# Editing a minibinder against a Pirellulaceae protein

The target is a Pirellulaceae protein annotated "Signal peptide prediction", or possibly one domain of it.

Target sequence: MRWLRYLWAAPNTLIGITIGLLLGGRVEWVSGVAEIHGRWIARGLRSMPVPAAAMTLGHVVLGCTIGDLERTRRHERVHVRQYERWGPFFLPAYLGASLVLRLMGRDAYRGNPFEIEAYAVDDPSAVTYPRRGV

Starting binder sequence: SLQEFLSERMQEGQEAFDQAIENNGYDPDYPETREHKQALKMAMFFAYVSAAAAVDDPEERKELLEDAEENLREFLEENQ

Backbone model:
């Protein structure tokens, strides 16, 4: 059960561990997830086309600072569960959804269903869907 | 099989998305919710194609590609 979830997401977890360690990050084990932060990780995350405070790869969360890891913990744990479900095929699914949304003229990040799910759990006010009944 | 395992996991993912919308009282029938569900069909398409590329068994590859085609067809029909 838990073993199978780790195995299924393992390719992504290995990528996250490799990047985190190669960039000299500090690792904290929090509730079954390796949270890694550091100066070079922060430089990489802030240099992305959509700058990020944290990023999830399997059971690894890379963060700019320990504070960013704490603030994003709920949001990134949704992504950990998504990796546990979709396994090594989550990245193609995520990027494919964003590509399709971009081609449809929509916001590729905020419209991505995987991000909407994460925001709905962590910060529902960031999701702009109308409430039921009106 | 990989096809069955992956299909069950993606079903759980769709249910998790729907549950998150429902738990927050959002309207699941709002047009943008439908549009994001359509993007999820394309997410499933790319997952199946990637899985088909990773397997050596021709029969399992065929099943994964059939699932990929089904998701693409549903996406195209619902965007007419």
């Amino acid at each position: 059960m838990r073993w199978l979830r780790y195995l299924w997401a393992a390719p992504n977890t290995l990528i996250g561990i490799t990047i985190g360690l190669l960039l000299g990050g500090r690792v904290e084990w929090v509730s079954g997830v390796a949270e890694i932060h550091g100066r070079w990780i922060a430089r990489g995350l802030r240099s992305m086309p959509v700058p990020a405070a944290a990023m999830t790869l399997g059971h690894v969360v890379l963060g700019c600072t320990i504070g960013d890891l704490e603030r994003t913990r709920r949001h990134e744990r949704v992504h950990v569960r998504q990796y546990e479900r979709w396994g090594p095929f989550f990245l193609p699914a995520y990027l494919g959804a964003s590509l399709v949304l971009r081609l449809m003229g929509r916001d590729a990040y905020r419209g991505n269903p995987f991000e909407i799910e994460a925001y709905a759990v962590d910060d529902p006010s960031a999701v702009t869907y109308p409430r039921r009944g009106v | 099989s990989l096809q069955e395992f992956l299909s069950e996991r993606m079903q759980e993912g769709q249910e998790a998305f729907d549950q998150a919308i429902e738990n927050n009282g959002y309207d699941p029938d709002y047009p943008e919710t439908r549009e994001h569900k359509q993007a999820l069909k394309m997410a499933m398409f790319f997952a199946y194609v990637s899985a088909a590329a990773a397997v050596d068994d021709p029969e399992e590859r065929k099943e994964l590609l059939e699932d990929a085609e089904e998701n693409l067809r549903e996406f195209l029909e619902e965007n007419q």

Every structure and every effect on binding here is a computed prediction, not a measurement.

## R9E/A39N/M44K

Q: The binder's Arg9 rests against target Arg85, its Ala39 against Leu101 and Pro113, and its Met44 against Trp86. Is predicted binding up, down or flat after R9E/A39N/M44K?

A: Far down, with no reliable bound structure. Polar side chains probably suit the hydrophobic sites at 39 and 44 poorly, though no edit is isolated. The starting design remains the baseline, the best design so far.

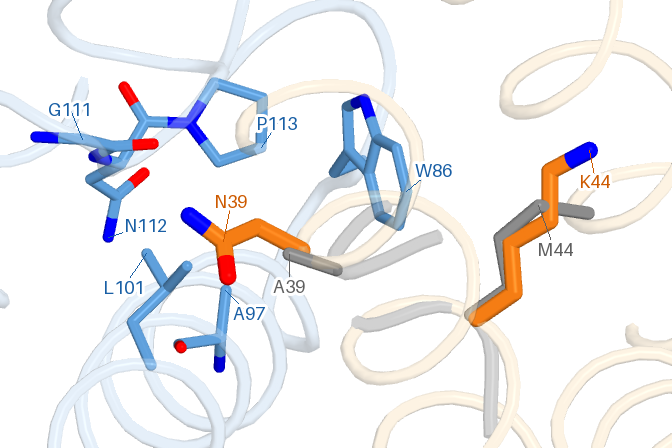
A39N/M44K overlaid on the baseline near target Trp86, Leu101 and Pro113, with old side chains gray, new ones orange and target residues blue. Throughout, dashed lines are the polar contacts of just the one model drawn; only those that persist from model to model count as bonds in the text.

## D27Q/M42L/F46L

Q: Binder Asp27 forms a backbone hydrogen bond with target Pro130, while Met42 and Phe46 touch target Val100 and Gly96, respectively. Will the target be bound less tightly after D27Q/M42L/F46L?

A: Yes, much less tightly in the prediction, which cannot place this candidate confidently. Leucine may cover the flat patch at target Gly96 less well than a ring, but the other edits could also matter.

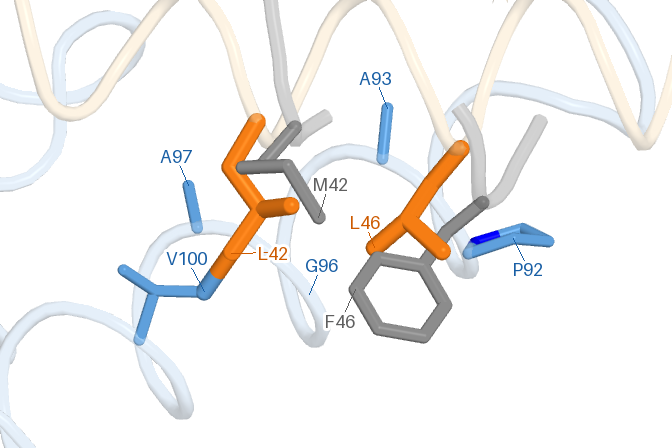
M42L/F46L beside target Gly96 and Val100.

## R9E/H36T/E74K

Q: Binder Arg9 touches target Arg85, and binder Glu74 has no steady partner. His36, in the binder's second helix, touches target Ile116 and hydrogen-bonds to Tyr129 and the Gly111 backbone. What would you expect from R9E/H36T/E74K?

A: Expect weaker binding. Glu9 still meets target Arg85, and Lys74 stays unengaged. Thr36 keeps the Gly111 bond and touches target Pro113 and Ile116, but loses Tyr129, a plausible contributor to the decline.

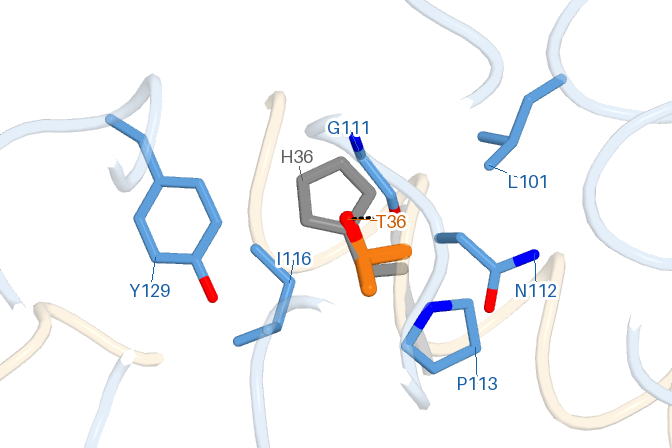
H36T among target Gly111, Pro113, Ile116 and Tyr129.

## H36I

Q: Binder His36 bridges target Gly111 and Tyr129. Could you tell me whether H36I alone is likely to hurt the interaction?

A: Yes, it is predicted to hurt badly, and no convincing complex forms. Isoleucine's side chain can make neither hydrogen bond, whereas threonine keeps one, suggesting that this site needs a polar group.

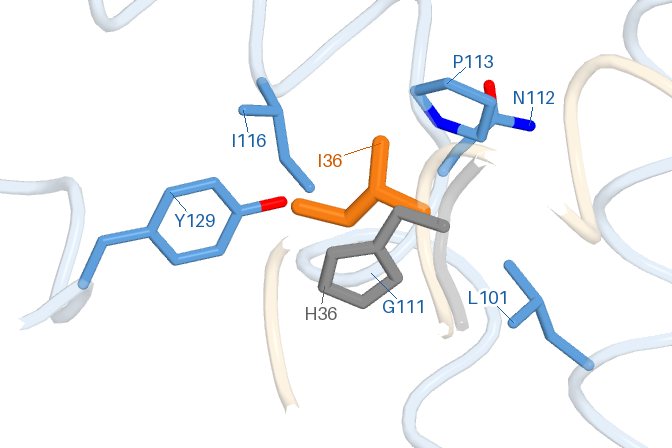
H36I overlaid on the baseline near target Gly111 and Tyr129.

## F17L/I21N

Q: In the binder's first helix, Phe17 lies against target Pro113 and Ile116, and Ile21 against target Tyr129. Gain, loss or no change from F17L/I21N?

A: A large predicted loss, leaving the binder's placement uncertain. Both edits remove hydrophobic surface, and either could loosen this helix's hold.

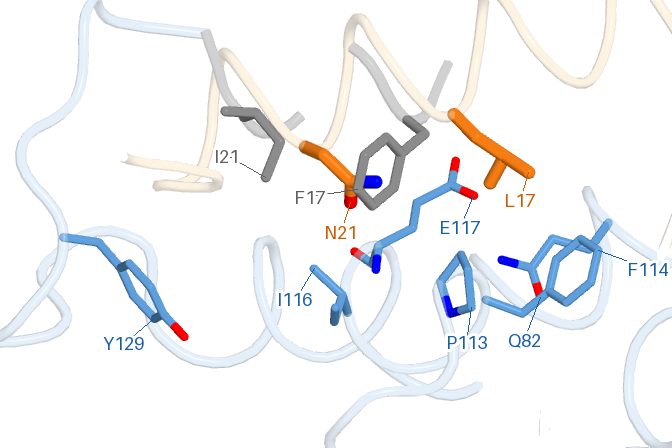
F17L/I21N facing target Pro113, Ile116 and Tyr129.

## N24D

Q: Binder Asn24 ends the first helix, touching target Pro124 and making a backbone hydrogen bond to Arg131. Suppose N24D is present. Does the binder become poorer?

A: Yes, a far poorer one by prediction, with no dependable binding mode. Aspartate has nearly the same shape, so its charge is the likely problem: acids are generally unfavorable at a helix's C-terminal end and costly to bury.

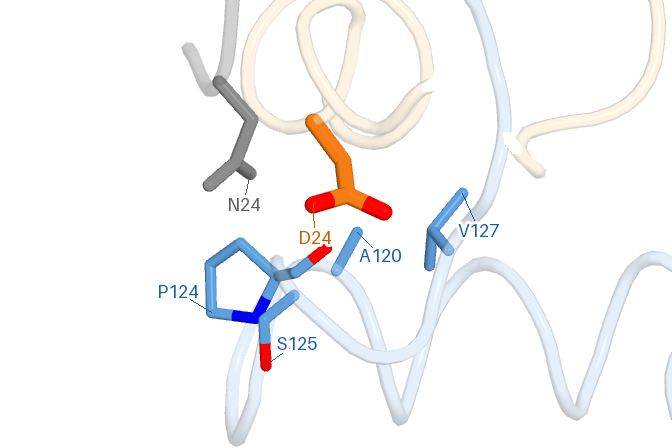
N24D overlaid on the baseline near target Pro124 and Val127.

## A16N/A39Y

Q: Binder Ala16 grazes target Arg85 and Glu117, while Ala39 sits against target Leu101 and Pro113. Up, down or flat after A16N/A39Y?

A: Computed binding is sharply down, and the candidate finds no trustworthy fit. Tyrosine may be too bulky for position 39, although Asn16 could share the blame.

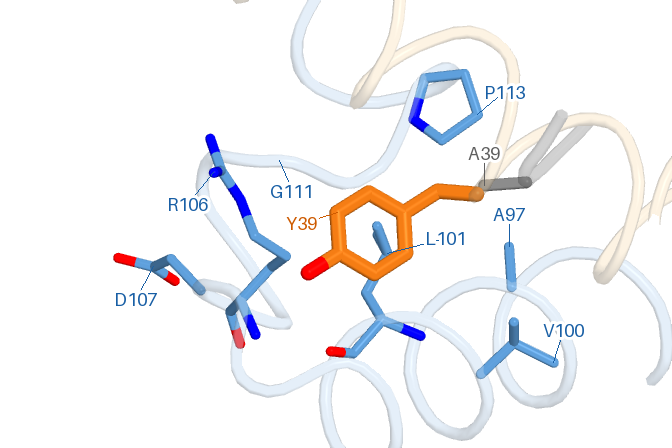
A39Y overlaid on the baseline near target Leu101 and Pro113.

## S50G

Q: Ser50, in the binder's second helix, contacts target Phe89 and Pro92. Will the target be held less tightly after S50G?

A: Yes, far less tightly as modelled, with no clear docking position. Glycine removes the side chain and tends to destabilize helices, and either effect could explain this.

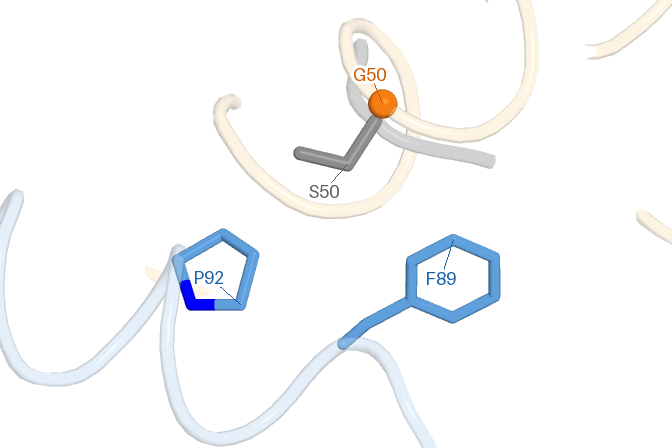
S50G beside target Phe89 and Pro92.

## F17M

Q: The ring of binder Phe17 covers target Pro113 and Ile116. What would you expect from F17M alone?

A: Expect much weaker binding; no reliable complex emerges. Methionine is hydrophobic too, so the site probably depends on the flat, rigid face of an aromatic ring, a good partner for proline.

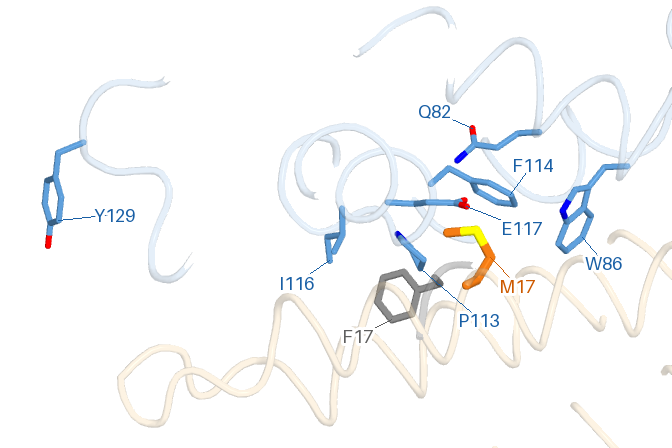
F17M near target Pro113, Phe114 and Ile116.

## A47L

Q: Ala47, in the binder's second helix, touches target Trp86. Could you say whether A47L is likely to hurt?

A: Yes, the predicted harm is large, and the bound arrangement becomes uncertain. Binder and target helices probably approach too closely here to admit leucine.

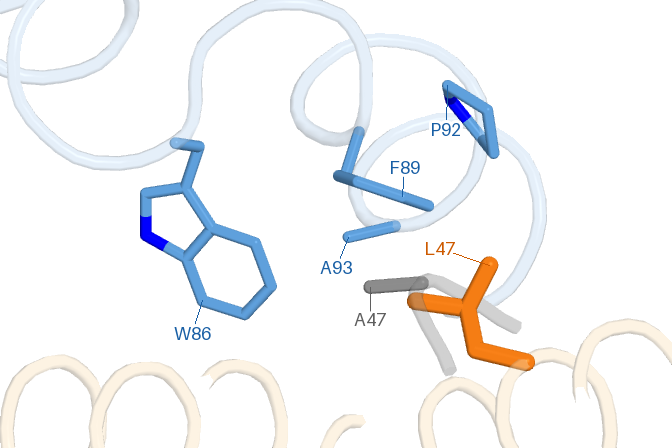
A47L among target Trp86, Phe89 and Ala93.

## Y30R

Q: Tyr30, in the loop between the binder's first two helices, leans on target Pro130. Gain, loss or no change from Y30R?

A: A predicted gain, and Y30R enters the baseline. Arg30 has no steady partner, binder Ile21 loses target Tyr129, and binder Asn24 loses target Pro124 and Arg131. These contacts do not explain the improvement.

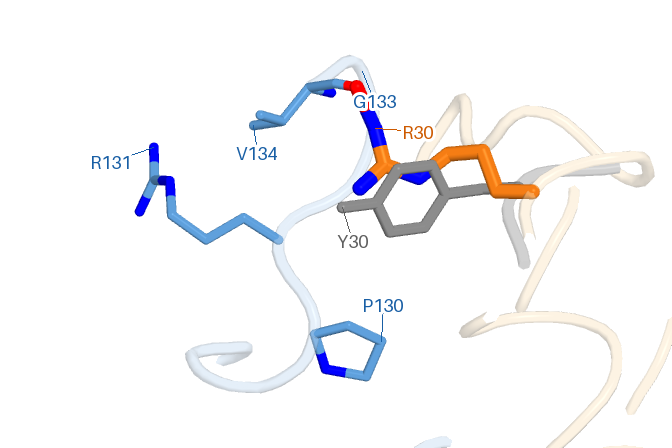
Y30R near target Pro130 and Arg131.

## E12R/A43M

Q: Binder Glu12 only brushes target Arg85, while Ala43 nestles against target Ala93 and Phe114. Suppose E12R/A43M is added. Is this a poorer binder?

A: Yes, it is predicted to be much poorer and cannot be docked with confidence. Methionine may overfill a tight site, and Arg12 may repel target Arg85; the two effects cannot be separated.

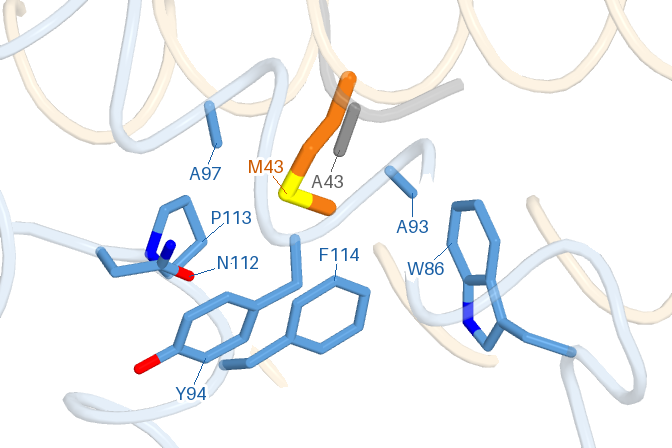
A43M facing target Ala93 and Phe114.

## F17Y/N23D/Y26W

Q: Binder Phe17 touches target Pro113 and Ile116, while binder Asn23 and Tyr26 lack steady contacts in this baseline. Up, down or flat after F17Y/N23D/Y26W?

A: Predicted binding is up, and all three edits join Y30R. Tyr17 keeps the ring's contacts, Asp23 stays free, and Trp26 spreads across target Ala120, Pro124, Val127 and Tyr129. Binder Glu35 also gains target Met104, and binder Leu40 gains Phe114. The broad tryptophan ring plausibly helps, but it is not tested alone.

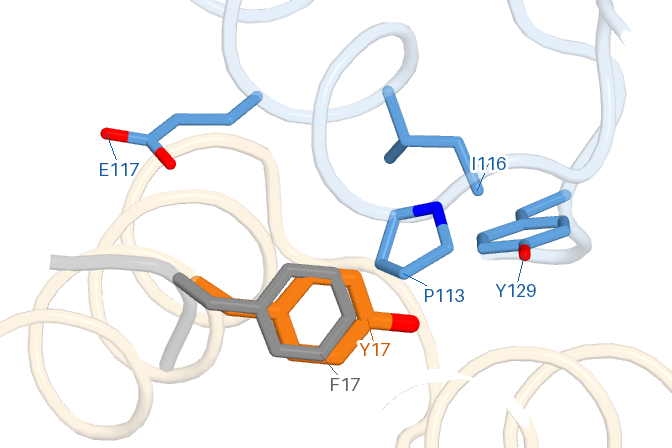
F17Y beside target Pro113, Ile116 and Tyr129.

## M42L/A51L

Q: Binder Met42 meets target Val100, and binder Ala51 meets target Phe89. Will binding be less tight after M42L/A51L?

A: Yes, far less tight by computation, with no credible bound structure. Leucine may crowd target Phe89 or fit Val100 worse than flexible methionine does. Both candidates containing M42L fare badly, but neither isolates it.

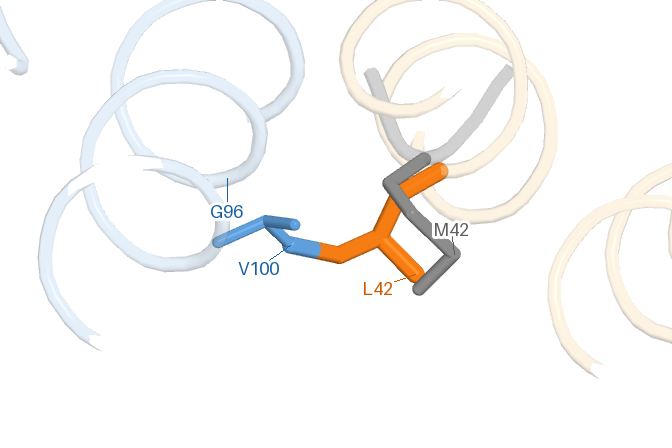
M42L next to target Gly96 and Val100.

## F5I/Y17F/A47S

Q: The binder's Phe5 touches target Trp8, its Tyr17 touches Pro113 and Ile116, and its Ala47 touches Trp86. Could you let me know whether F5I/Y17F/A47S is likely to hurt?

A: Yes, the prediction is far worse. Yet those contacts persist, and Ser47 adds a hydrogen bond to the target's Phe89 backbone. Binder Leu2 and Trp26 also reach target Phe89 and Ile116, respectively, and binder His36 regains its Gly111 bond. The contacts leave this result unexplained.

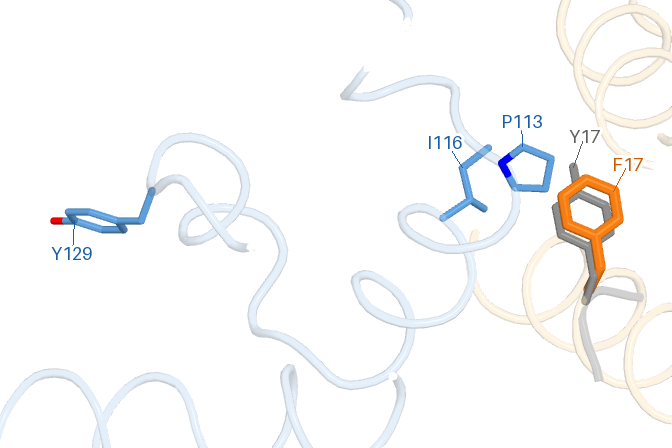
Y17F beside target Pro113, Ile116 and Tyr129.

## R30Y/T33V

Q: In the current baseline, binder Arg30 rests on target Pro130, and binder Thr33 on target Tyr129. Gain, loss or no change from R30Y/T33V?

A: A computed gain, and both edits are kept. Tyr30 and Val33 hold the same partners. Binder Tyr17 now hydrogen-bonds to target Tyr129 and binder Glu12 meets Arg85, while binder Ala20 leaves Glu117. Valine may suit the aromatic ring better than polar threonine does. Since Y30R helps earlier, its reversal either depends on context or is offset by T33V.

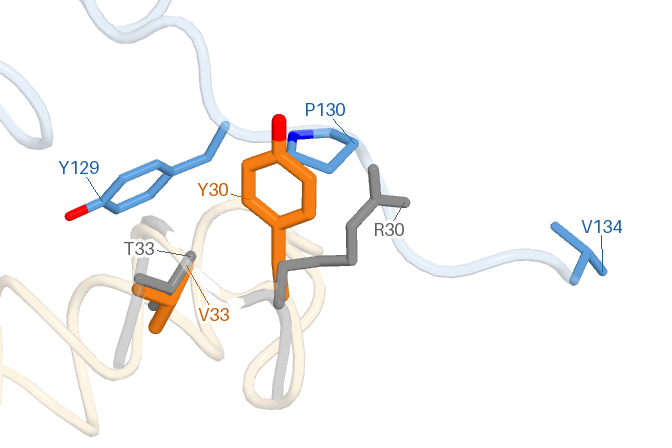
R30Y/T33V near target Tyr129 and Pro130.

## E35D/L40I

Q: Binder Glu35 touches target Met104 and forms a salt bridge with Arg106, while binder Leu40 contacts target Trp86, Pro113 and Phe114. Suppose E35D/L40I is present. Does the binder become poorer?

A: Yes, a poorer one in the prediction. Asp35 keeps both interactions, but Ile40 retains only Pro113. Binder Glu32 gains target Arg106, while binder Glu12 and Asn24 lose Arg85 and Pro124. Isoleucine branches nearer the backbone, and its lost aromatic contacts are a likely, though unproven, cause.

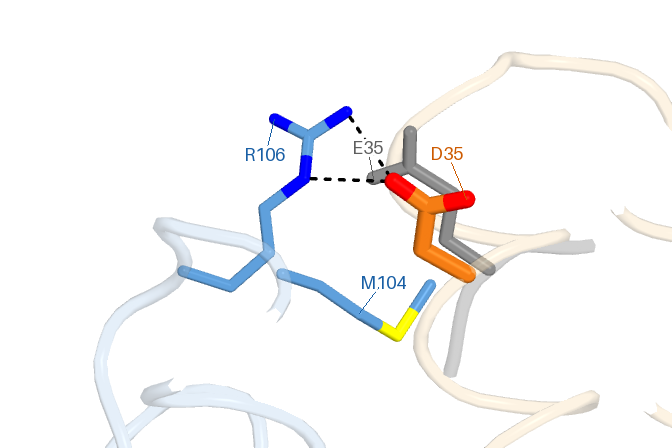
E35D beside target Met104 and Arg106.

## L2T/F5S/N79F

Q: Binder Leu2 and Phe5 both lie against target Trp8, while Asn79, in the third helix, skims target Met104. Up, down or flat after L2T/F5S/N79F?

A: Modelled binding is far down, with no well-defined complex, so the baseline stands. Small polar residues probably cover target Trp8 poorly, though Phe79 may contribute.

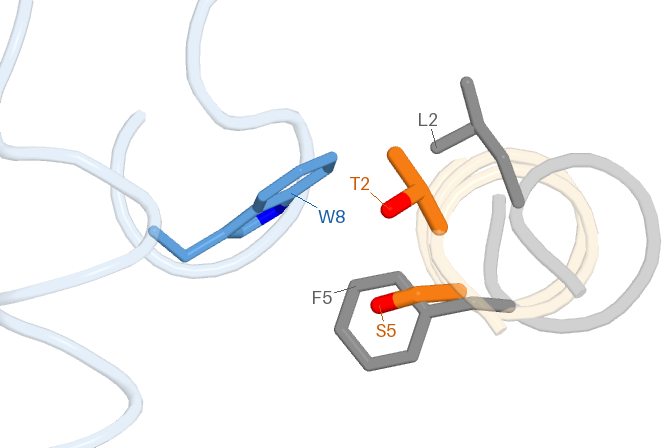
L2T/F5S overlaid on the baseline near target Trp8.

## The final design: F17Y/N23D/Y26W/T33V

The best design is the R30Y/T33V candidate, which differs from the start by F17Y/N23D/Y26W/T33V and is predicted to bind far better, with a confidently modelled interface.

Final sequence: SLQEFLSERMQEGQEAYDQAIEDNGWDPDYPEVREHKQALKMAMFFAYVSAAAAVDDPEERKELLEDAEENLREFLEENQ

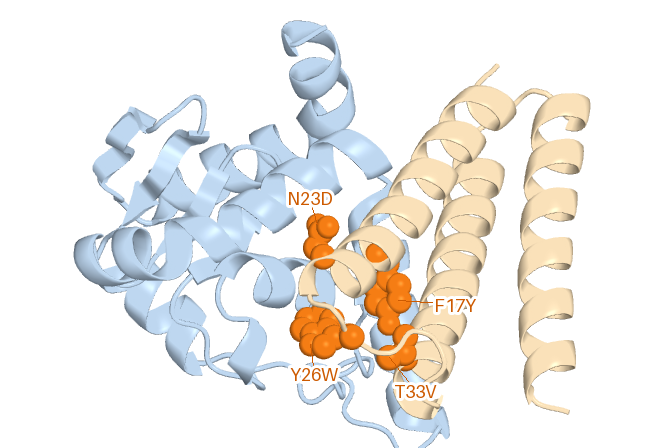
The final complex, with the target pale blue, the binder pale orange and the F17Y/N23D/Y26W/T33V side chains as orange spheres.

## What this target wants

The predictions favor a closely fitted second helix on the target's hydrophobic face, around Trp86, Phe89, Val100 and Phe114. The binder does best with alanine at 39, 43, 47 and 51, serine at 50, and larger nonpolar side chains in Leu40, Met42, Met44 and Phe46. Of these positions, only 47 and 50 are tested alone.

Around target Pro113 and Tyr129, they favor an aromatic ring at binder position 17, a hydrogen-bonding histidine at 36 and neutral asparagine at 24. Trp26 and Val33 belong to favorable combinations. At the edges, the best design keeps binder Leu2 and Phe5 on target Trp8, and an acid at 35 opposite target Arg106.

The predictions argue against enlarging the interface alanines, putting polar residues on hydrophobic patches, or placing glycine at 50. Even mild swaps such as N24D and F17M are computed to be costly.